Reading a nanobody against a phosphopantetheine-binding protein, one variant at a time

The target is a phosphopantetheine-binding protein from Dactylosporangium, possibly one domain of a longer chain. Proteins of this family carry a phosphopantetheine arm that holds the cargo of a biosynthetic pathway. The binder is a nanobody of 117 residues. Every structure and every effect on binding described here is computed by a structure prediction model that scores the interface; none is measured.

Target sequence: MSVDVERDALREELFAMVSRSTGGALESGESFGVATEFPDTGMTSISYLELIDGLETKYGVVVDLESDGLRLTSIDKVVDFLLEQGVAA
Starting design: QVQLQESGGGLVQAGGSLRLSCKASGITLSDLSTTWYRQAPGKERELVALITRSGYTATVDSVKGRFTISRDNVQNTVYLEMNNLKPEDTAVYYCNARDWLDDEDYWGQGTQVTVSS

Co-folded model of the target and the binder:
């Protein structure tokens, strides 16, 4: 119950953040879902850094791109990272 | 009241250099990410460079190696150093500060950069 609801809430927030970071170019849908890898979408390095900055600011987490970057490449991977950090929606 | 003021634009010959400044009041830029955008006549506004709150930087491929973004926390100012300028860099340059907590974007008025061949 609470874990599934929390994951869905985080997914929704992250889709909104990705939309904001990409200027509306990436929206949830058939071509961009929770498992879609960001590099496969054409997301720019600037948009990715905006997303990472938003994660740190909104959720109070610390991201070290050298050690964490491979785990932050899709919506669901970011959800997993946030849950490991103790983040609640 | 929040204000961002760009300066440092002008007319420069190809191969030349300019440094743009974005001075803020009413907000602290070291608490926010700051992005430089540019818009050429008849084109959409495009991202150029970003500096995050924590100091990570990125630039778009078309300016990589020529443009550098930096921040002076004492002066509450973000800079865009532009070297080896090309006519295609001609645009109005805007700074933007993004507050993820408030969903607020703050924009400056823009500064014109014109690169003659």
């Amino acid at each position: 119950m609470s874990v599934d609801v929390e994951r869905d809430a985080l997914r929704e927030e992250l889709f909104a953040m990705v939309s904001r970071s990409t200027g509306g170019a990436l929206e949830s849908g058939e071509s961009f879902g929770v498992a879609t890898e960001f590099p496969d979408t054409g997301m720019t390095s600037i948009s990715y850094l905006e997303l990472i900055d938003g994660l740190e600011t909104k959720y109070g987490v610390v991201v070290d791109l050298e050690s964490d970057g491979l785990r932050l490449t899709s919506i669901d991977k970011v959800v997993d990272f946030l849950l490991e950090q103790g983040v609640a929606a | 009241q929040v204000q961002l003021q760009e300066s440092g634009g002008g007319l420069v010959q190809a191969g030349g250099s300019l440094r743009l400044s974005c001075k803020a009041s009413g907000i602290t830029l070291s608490d926010l990410s700051t992005t430089w955008y540019r818009q050429a006549p008849g084109k959409e506004r495009e991202l150029v460079a970003l500096i995050t709150r924590s100091g990570y930087t990125a630039t778009v491929d078309s300016v990589k190696g020529r443009f550098t973004i930096s921040r002076d926390n004492v002066q509450n100012t973000v800079y865009l150093e532009m070297n080896n300028l090309k006519p295609e860099d001609t645009a109005v340059y805007y700074c933007n500060a993004r507050d993820w907590l408030d969903d607020e974007d703050y924009w400056g008025q823009g500064t014109q950069v014109t690169v003659s061949s």

What does the site offer? Mostly helix, with a short loop at V62 and V63. The target's I46, L49 and L65 are greasy, E50, D53 and E56 are acidic, and R20 and K58 are basic. The starting nanobody meets this surface with three loops and some framework. In CDR1, S33 hydrogen-bonds to D53 and T35 to E50. In CDR2, L50 and A58 pack on I46, Y56 packs on L49, and R53 reaches D53, E56 and T57. In CDR3, W100 sits on M17, R20, G54 and T57, while R98 pairs with E50, and D103 and D105 pair with R20. This design is the first incumbent, and each variant is compared with the incumbent of its moment.

1. Problem: Take S to I at position 33 in CDR1 together with R to I at position 53 in CDR2. How should this variant be ranked against the incumbent in predicted binding? Solution: Below it, so the incumbent stays. S33 hydrogen-bonds to the target's D53. R53 makes a backbone hydrogen bond to D53, a salt bridge with E56 and a hydrogen bond to T57. The model places neither isoleucine with confidence, so their new contacts cannot be read. A likely reason for the loss is that isoleucine's side chain offers acidic residues neither charge nor hydrogen bonds.

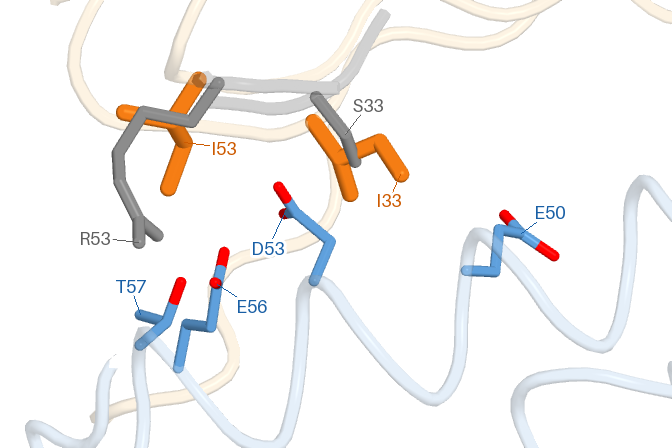
Close-up of S to I at position 33 and R to I at position 53, old side chains gray and new ones orange, with the target's E50, D53, E56 and T57 in blue. Throughout, dashed lines are the polar contacts of just the one model drawn; the description keeps to bonds found in a majority of the models.

2. Problem: Now R to L at position 53 in CDR2, with W to Y at position 100 in CDR3. Does the pair do anything to predicted binding at all? Solution: Yes, it weakens it, and the incumbent stays. R53 has the polar contacts just described, and W100 packs on the target's M17, R20, G54 and T57. The variant has no trustworthy pose. Leucine cannot replace arginine's charge, and tyrosine is smaller than tryptophan; either could plausibly contribute, and the pair does not say which matters more.

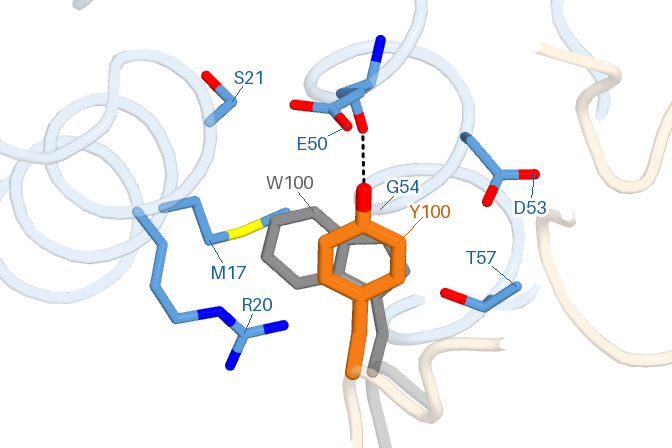
Close-up of W to Y at position 100 with the target's M17, R20, S21, E50, D53, G54 and T57.

3. Problem: Consider T to L at position 35 in CDR1 and R to G at position 53 in CDR2. Will the target be bound less tightly, by prediction, after these edits? Solution: Yes, less tightly; the incumbent stays. T35 hydrogen-bonds to the target's E50, and glycine strips position 53 of its side chain altogether. The model is unsure where the edited residues sit. The probable cost is lost polar contact with the acidic residues, though the two edits cannot be separated.

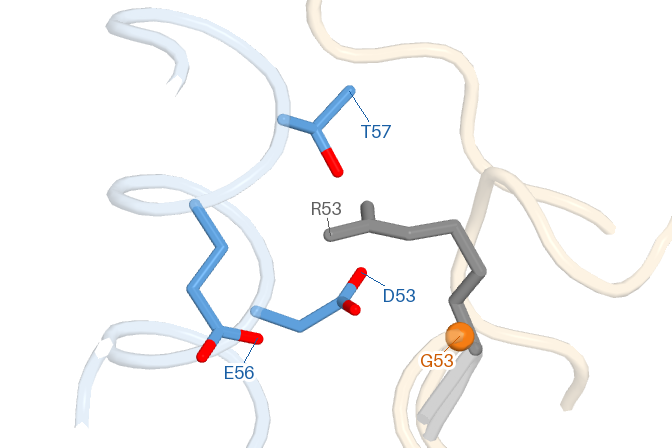
Close-up of R to G at position 53 with the target's D53, E56 and T57.

4. Problem: Y to F at position 56 in CDR2 removes one hydroxyl group and nothing else. Label the variant as gain, loss or neutral with respect to predicted binding. Solution: Neutral, and the incumbent stays. Y56 packs on the target's L49, while F56 keeps no lasting contact with the target. Since losing that contact costs nothing noticeable, the tyrosine probably contributes little in this design.

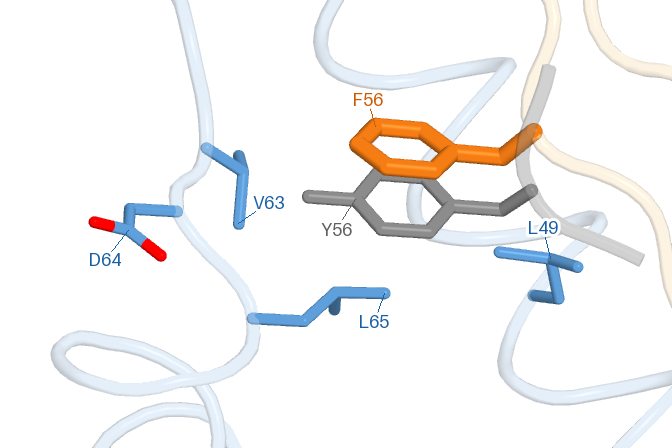
Close-up of Y to F at position 56 with the target's L49, V63, D64 and L65.

5. Problem: R to N at position 53 in CDR2 arrives with W to Q at position 100 in CDR3. Is the binder improved, by prediction, by this pair? Solution: It appears not; predicted binding worsens by a large margin, and the incumbent stays. R53 holds D53, E56 and T57, and W100 covers M17, R20, G54 and T57. No reliable pose shows what the new residues do. Glutamine lacks tryptophan's broad aromatic surface, which may explain part of the fall, but asparagine also gives up a charge.

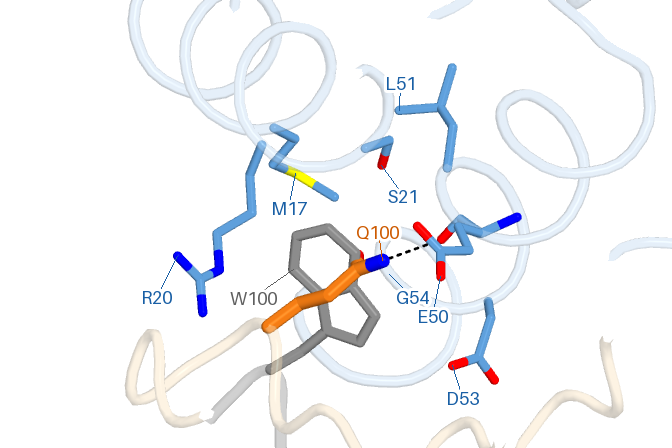
Close-up of W to Q at position 100 with the target's M17, R20, S21, E50, L51, D53 and G54.

6. Problem: Next, S to E at position 33 in CDR1 and S to T at position 54 in CDR2. Is the effect on predicted affinity positive, negative or null? Solution: Negative; the incumbent stays. S33 hydrogen-bonds to the target's D53, while S54 only grazes D53 and E56. The modelled pose is too uncertain to reveal new contacts. Glutamate would bring negative charge towards E50 and D53, so repulsion is the likelier culprit, though the pair leaves this unproven.

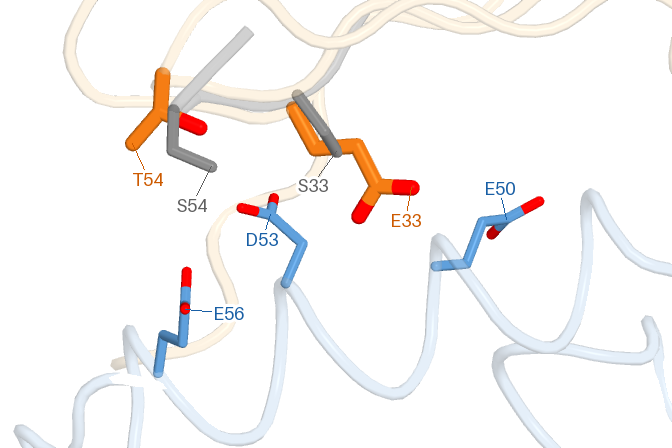
Close-up of S to E at position 33 and S to T at position 54 with the target's E50, D53 and E56.

7. Problem: The same CDR2 position alone, S to R at position 54. How should this variant be ranked against the incumbent in predicted binding? Solution: Above it, and R54 is carried forward in the new incumbent. Where S54 made only marginal contact, R54 packs on the target's E56 and forms a salt bridge with it. In CDR1, S33 gains a hydrogen bond to E50 as T35 loses one. The opposite charge facing E56 is the natural explanation.

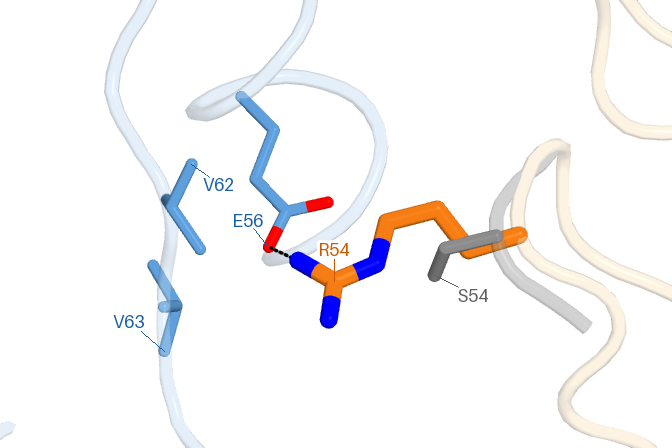
Close-up of S to R at position 54 with the target's E56, V62 and V63.

8. Problem: Try R to K at position 54 in CDR2 with L to P at position 101 in CDR3. Does this pair do anything to predicted binding at all? Solution: Yes, it weakens it, so R54 and L101 stay. K54 keeps the salt bridge with the target's E56 but not the packing, and P101 still packs on T57. Elsewhere, S33 loses its hydrogen bond to E50 and W100 its packing on T57, while R53 gains a salt bridge with D53. Charge alone may not equal arginine's fuller contact, but proline could also be responsible.

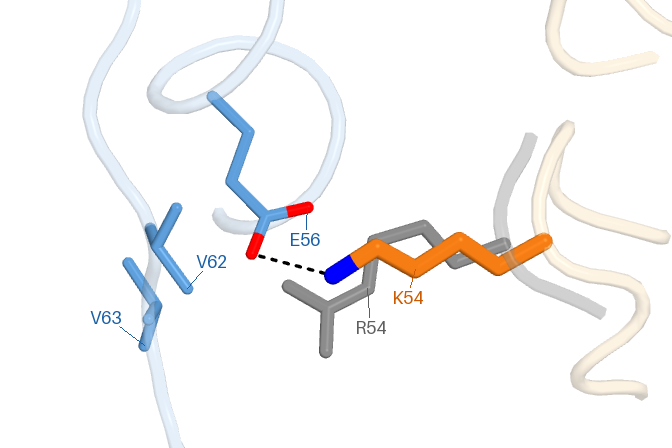
Close-up of R to K at position 54 with the target's E56, V62 and V63.

9. Problem: S to R at position 33 puts a long, positive side chain in CDR1. Will the target be bound less tightly, by prediction? Solution: No, about equally tightly, and the incumbent keeps S33. The serine's hydrogen bond to the target's E50 gives way to a salt bridge with E50 and packing on E50 and D53. Meanwhile E104 loses its backbone hydrogen bond to R20. Perhaps gain and loss offset each other.

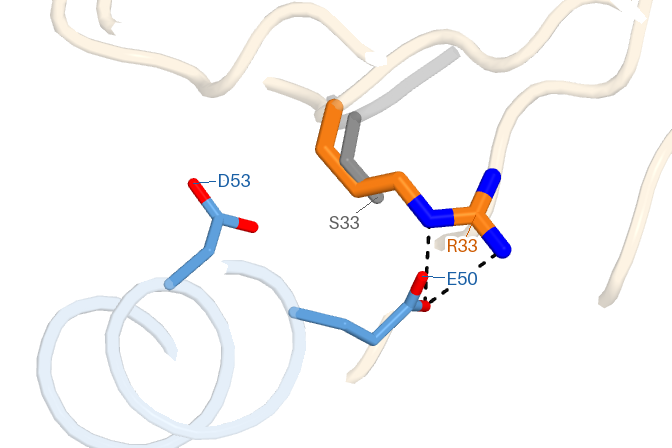
Close-up of S to R at position 33 with the target's E50 and D53.

10. Problem: R to I at position 53 in CDR2 now comes by itself. Label the variant as gain, loss or neutral with respect to predicted binding. Solution: Neutral; the incumbent keeps R53. I53 retains the backbone hydrogen bond to the target's D53 and packs on D53, but gives up the arginine's side-chain contacts. The backbone bond does not need a particular side chain, which may be why the swap is tolerated here.

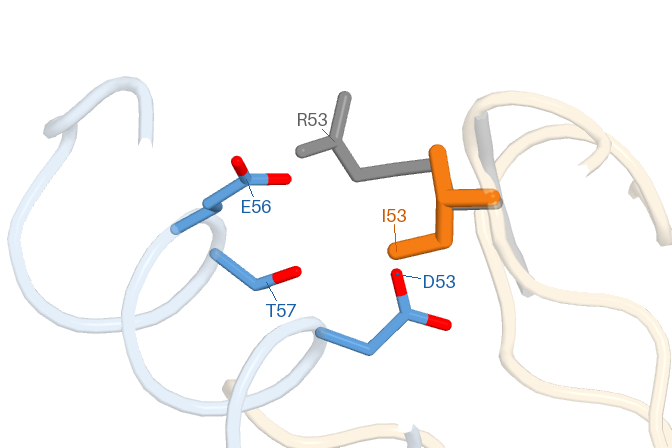
Close-up of R to I at position 53 with the target's D53, E56 and T57.

11. Problem: T to R at position 52 in CDR2 is joined by D to N at position 99 in CDR3. Is the binder improved, by prediction? Solution: It appears not; predicted binding worsens greatly, and the incumbent stays. Yet R52 keeps T52's packing on the target's L49 and D53 and adds salt bridges with D53 and E56, and N99 keeps its backbone hydrogen bond to R20. What disappears is R53's backbone bond to D53, A58's packing on I46 and R98's packing on E50. A bulky arginine may crowd its neighbors, but the contacts do not settle the matter.

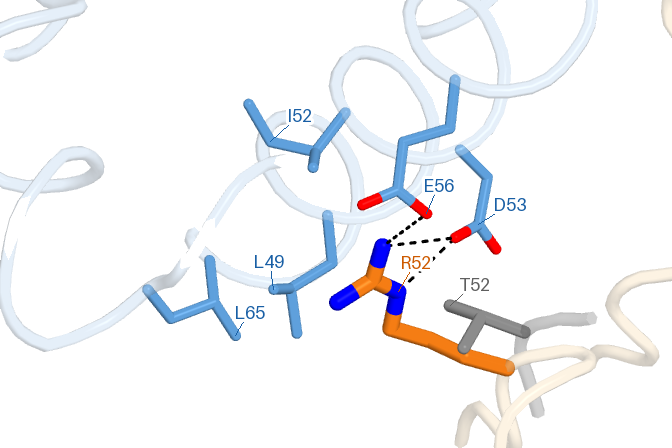
Close-up of T to R at position 52 with the target's L49, I52, D53, E56 and L65.

12. Problem: L to Q at position 50 in CDR2 exchanges a greasy side chain for a polar one. Is the effect on predicted affinity positive, negative or null? Solution: Negative; the incumbent keeps L50. L50 packs on the target's I46, L49 and E50. Q50 gains hydrogen bonds to E50 but loses its packing on L49. A polar side chain probably suits this greasy patch less well, whatever it gains at E50.

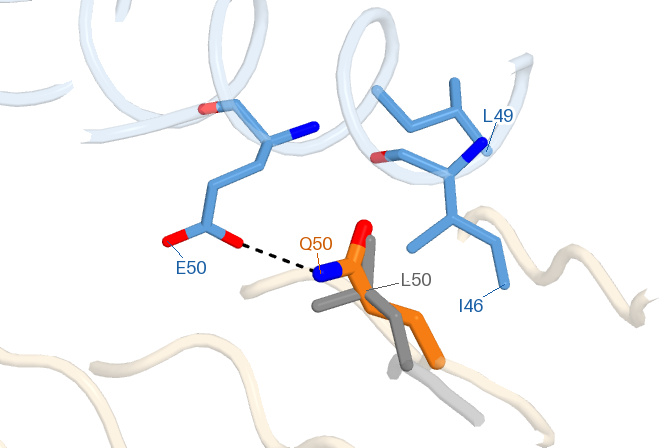
Close-up of L to Q at position 50 with the target's I46, L49 and E50.

13. Problem: Take A to D at position 58 in CDR2 with D to N at position 102 in CDR3. How should this variant be ranked against the incumbent in predicted binding? Solution: Above it, and both edits are carried forward. A58 packs on the target's I46; D58 keeps that, adds packing on L49 and hydrogen-bonds to S45. Position 102 has no lasting target contact before or after, while nearby D103 gains a salt bridge with the target's K58. The new hydrogen bond is a plausible source of the gain, but N102 cannot be ruled out.

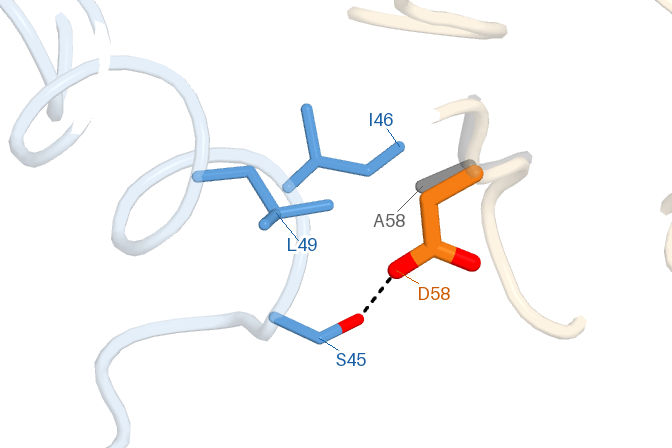
Close-up of A to D at position 58 with the target's S45, I46 and L49.

14. Problem: S to R at position 33 in CDR1 returns, now with L to R at position 101 in CDR3. Does the pair do anything to predicted binding at all? Solution: Yes, it strengthens it, and R33 and R101 both join the incumbent. R33 forms a salt bridge with the target's E50 and packs on D53, despite lying near the like-charged R20. R101 packs on T57, as L101 did. Attraction to the acidic residues probably helps, but the credit cannot be divided: S33 to R was neutral alone in an earlier background.

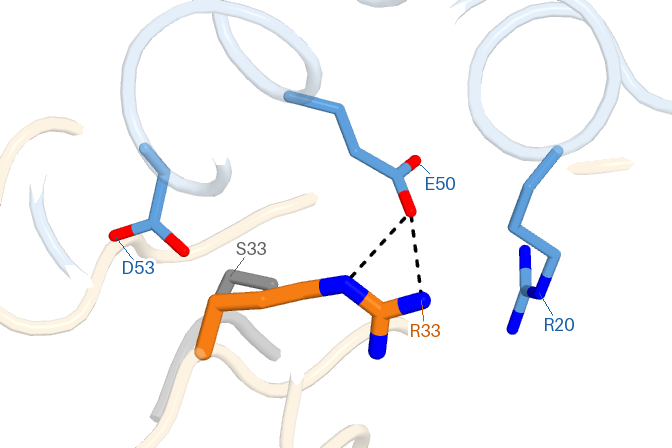
Close-up of S to R at position 33 with the target's R20, E50 and D53.

15. Problem: In CDR2, R to Y at position 53 and R to L at position 54 remove two neighboring positive charges. Will the target be bound less tightly, by prediction? Solution: Yes, far less tightly; the incumbent stays. R53 gives a backbone hydrogen bond to the target's D53, and R54 a salt bridge with E56 and a hydrogen bond to the backbone of V63. The variant's own pose is not dependable. Neither new side chain can form a salt bridge with E56, a likely part of the loss.

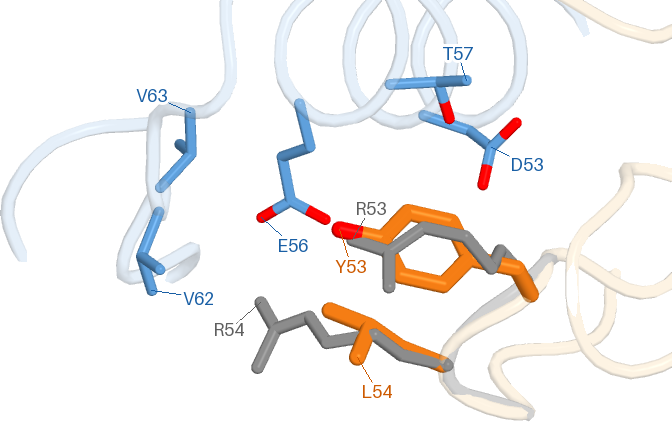
Close-up of R to Y at position 53 and R to L at position 54, laid onto the earlier design's pose, with the target's D53, E56, T57, V62 and V63.

16. Problem: R to N at position 33 in CDR1 keeps a polar side chain but drops the charge. Label the variant as gain, loss or neutral with respect to predicted binding. Solution: Loss, and a large one; the incumbent keeps R33. N33 still hydrogen-bonds to the target's E50 and packs on E50 and D53, but the salt bridge is gone. R53's backbone bond to D53 and T52's packing on D53 go too. Losing the positive charge beside two acidic residues is the simplest explanation.

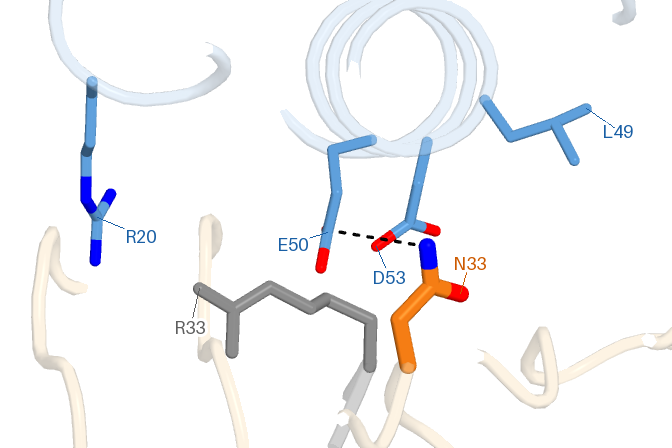
Close-up of R to N at position 33 with the target's R20, L49, E50 and D53.

The overall best is therefore the variant from the fourteenth problem, carrying R33, R54, D58, R101 and N102. It is predicted to bind far better than the starting design, with a confidently modelled interface.

Final design: QVQLQESGGGLVQAGGSLRLSCKASGITLSDLRTTWYRQAPGKERELVALITRRGYTDTVDSVKGRFTISRDNVQNTVYLEMNNLKPEDTAVYYCNARDWRNDEDYWGQGTQVTVSS

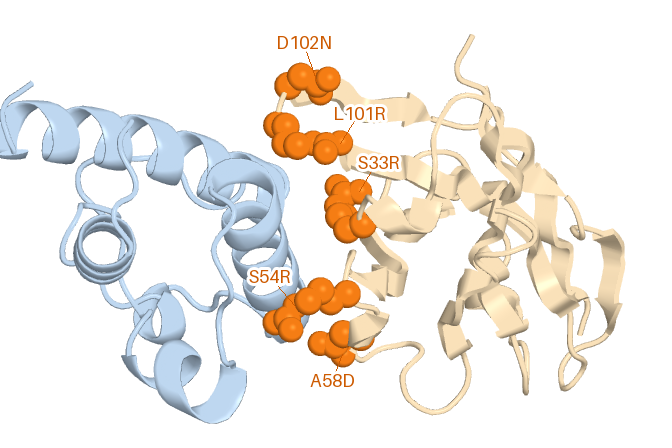
The whole final complex, target pale blue and binder pale orange, with the side chains that differ from the start shown as orange spheres.

What, then, does this target want from a binder? The predictions favor positive charge facing its acidic residues. Position 54 wants arginine for E56; lysine, tried only alongside another edit, did worse. Position 33 favors arginine near E50 and D53 in the final background, although serine served equally well earlier; avoid asparagine there, and be wary of glutamate and isoleucine, each tested only in a pair. At position 53 the backbone bond to D53 seems to matter more than the side chain, since isoleucine alone was tolerated, but changes there combined with others all did worse.

The greasy patch of I46 and L49 favors leucine at position 50 over glutamine. Beside it, aspartate at position 58 looks favorable for reaching S45, with some doubt because it came with N102. Keep tryptophan at position 100 as the cautious choice; its replacements failed only in company with edits at position 53. Avoid assuming that more salt bridges mean better binding: arginine at position 52 made two, and its variant still fell far behind.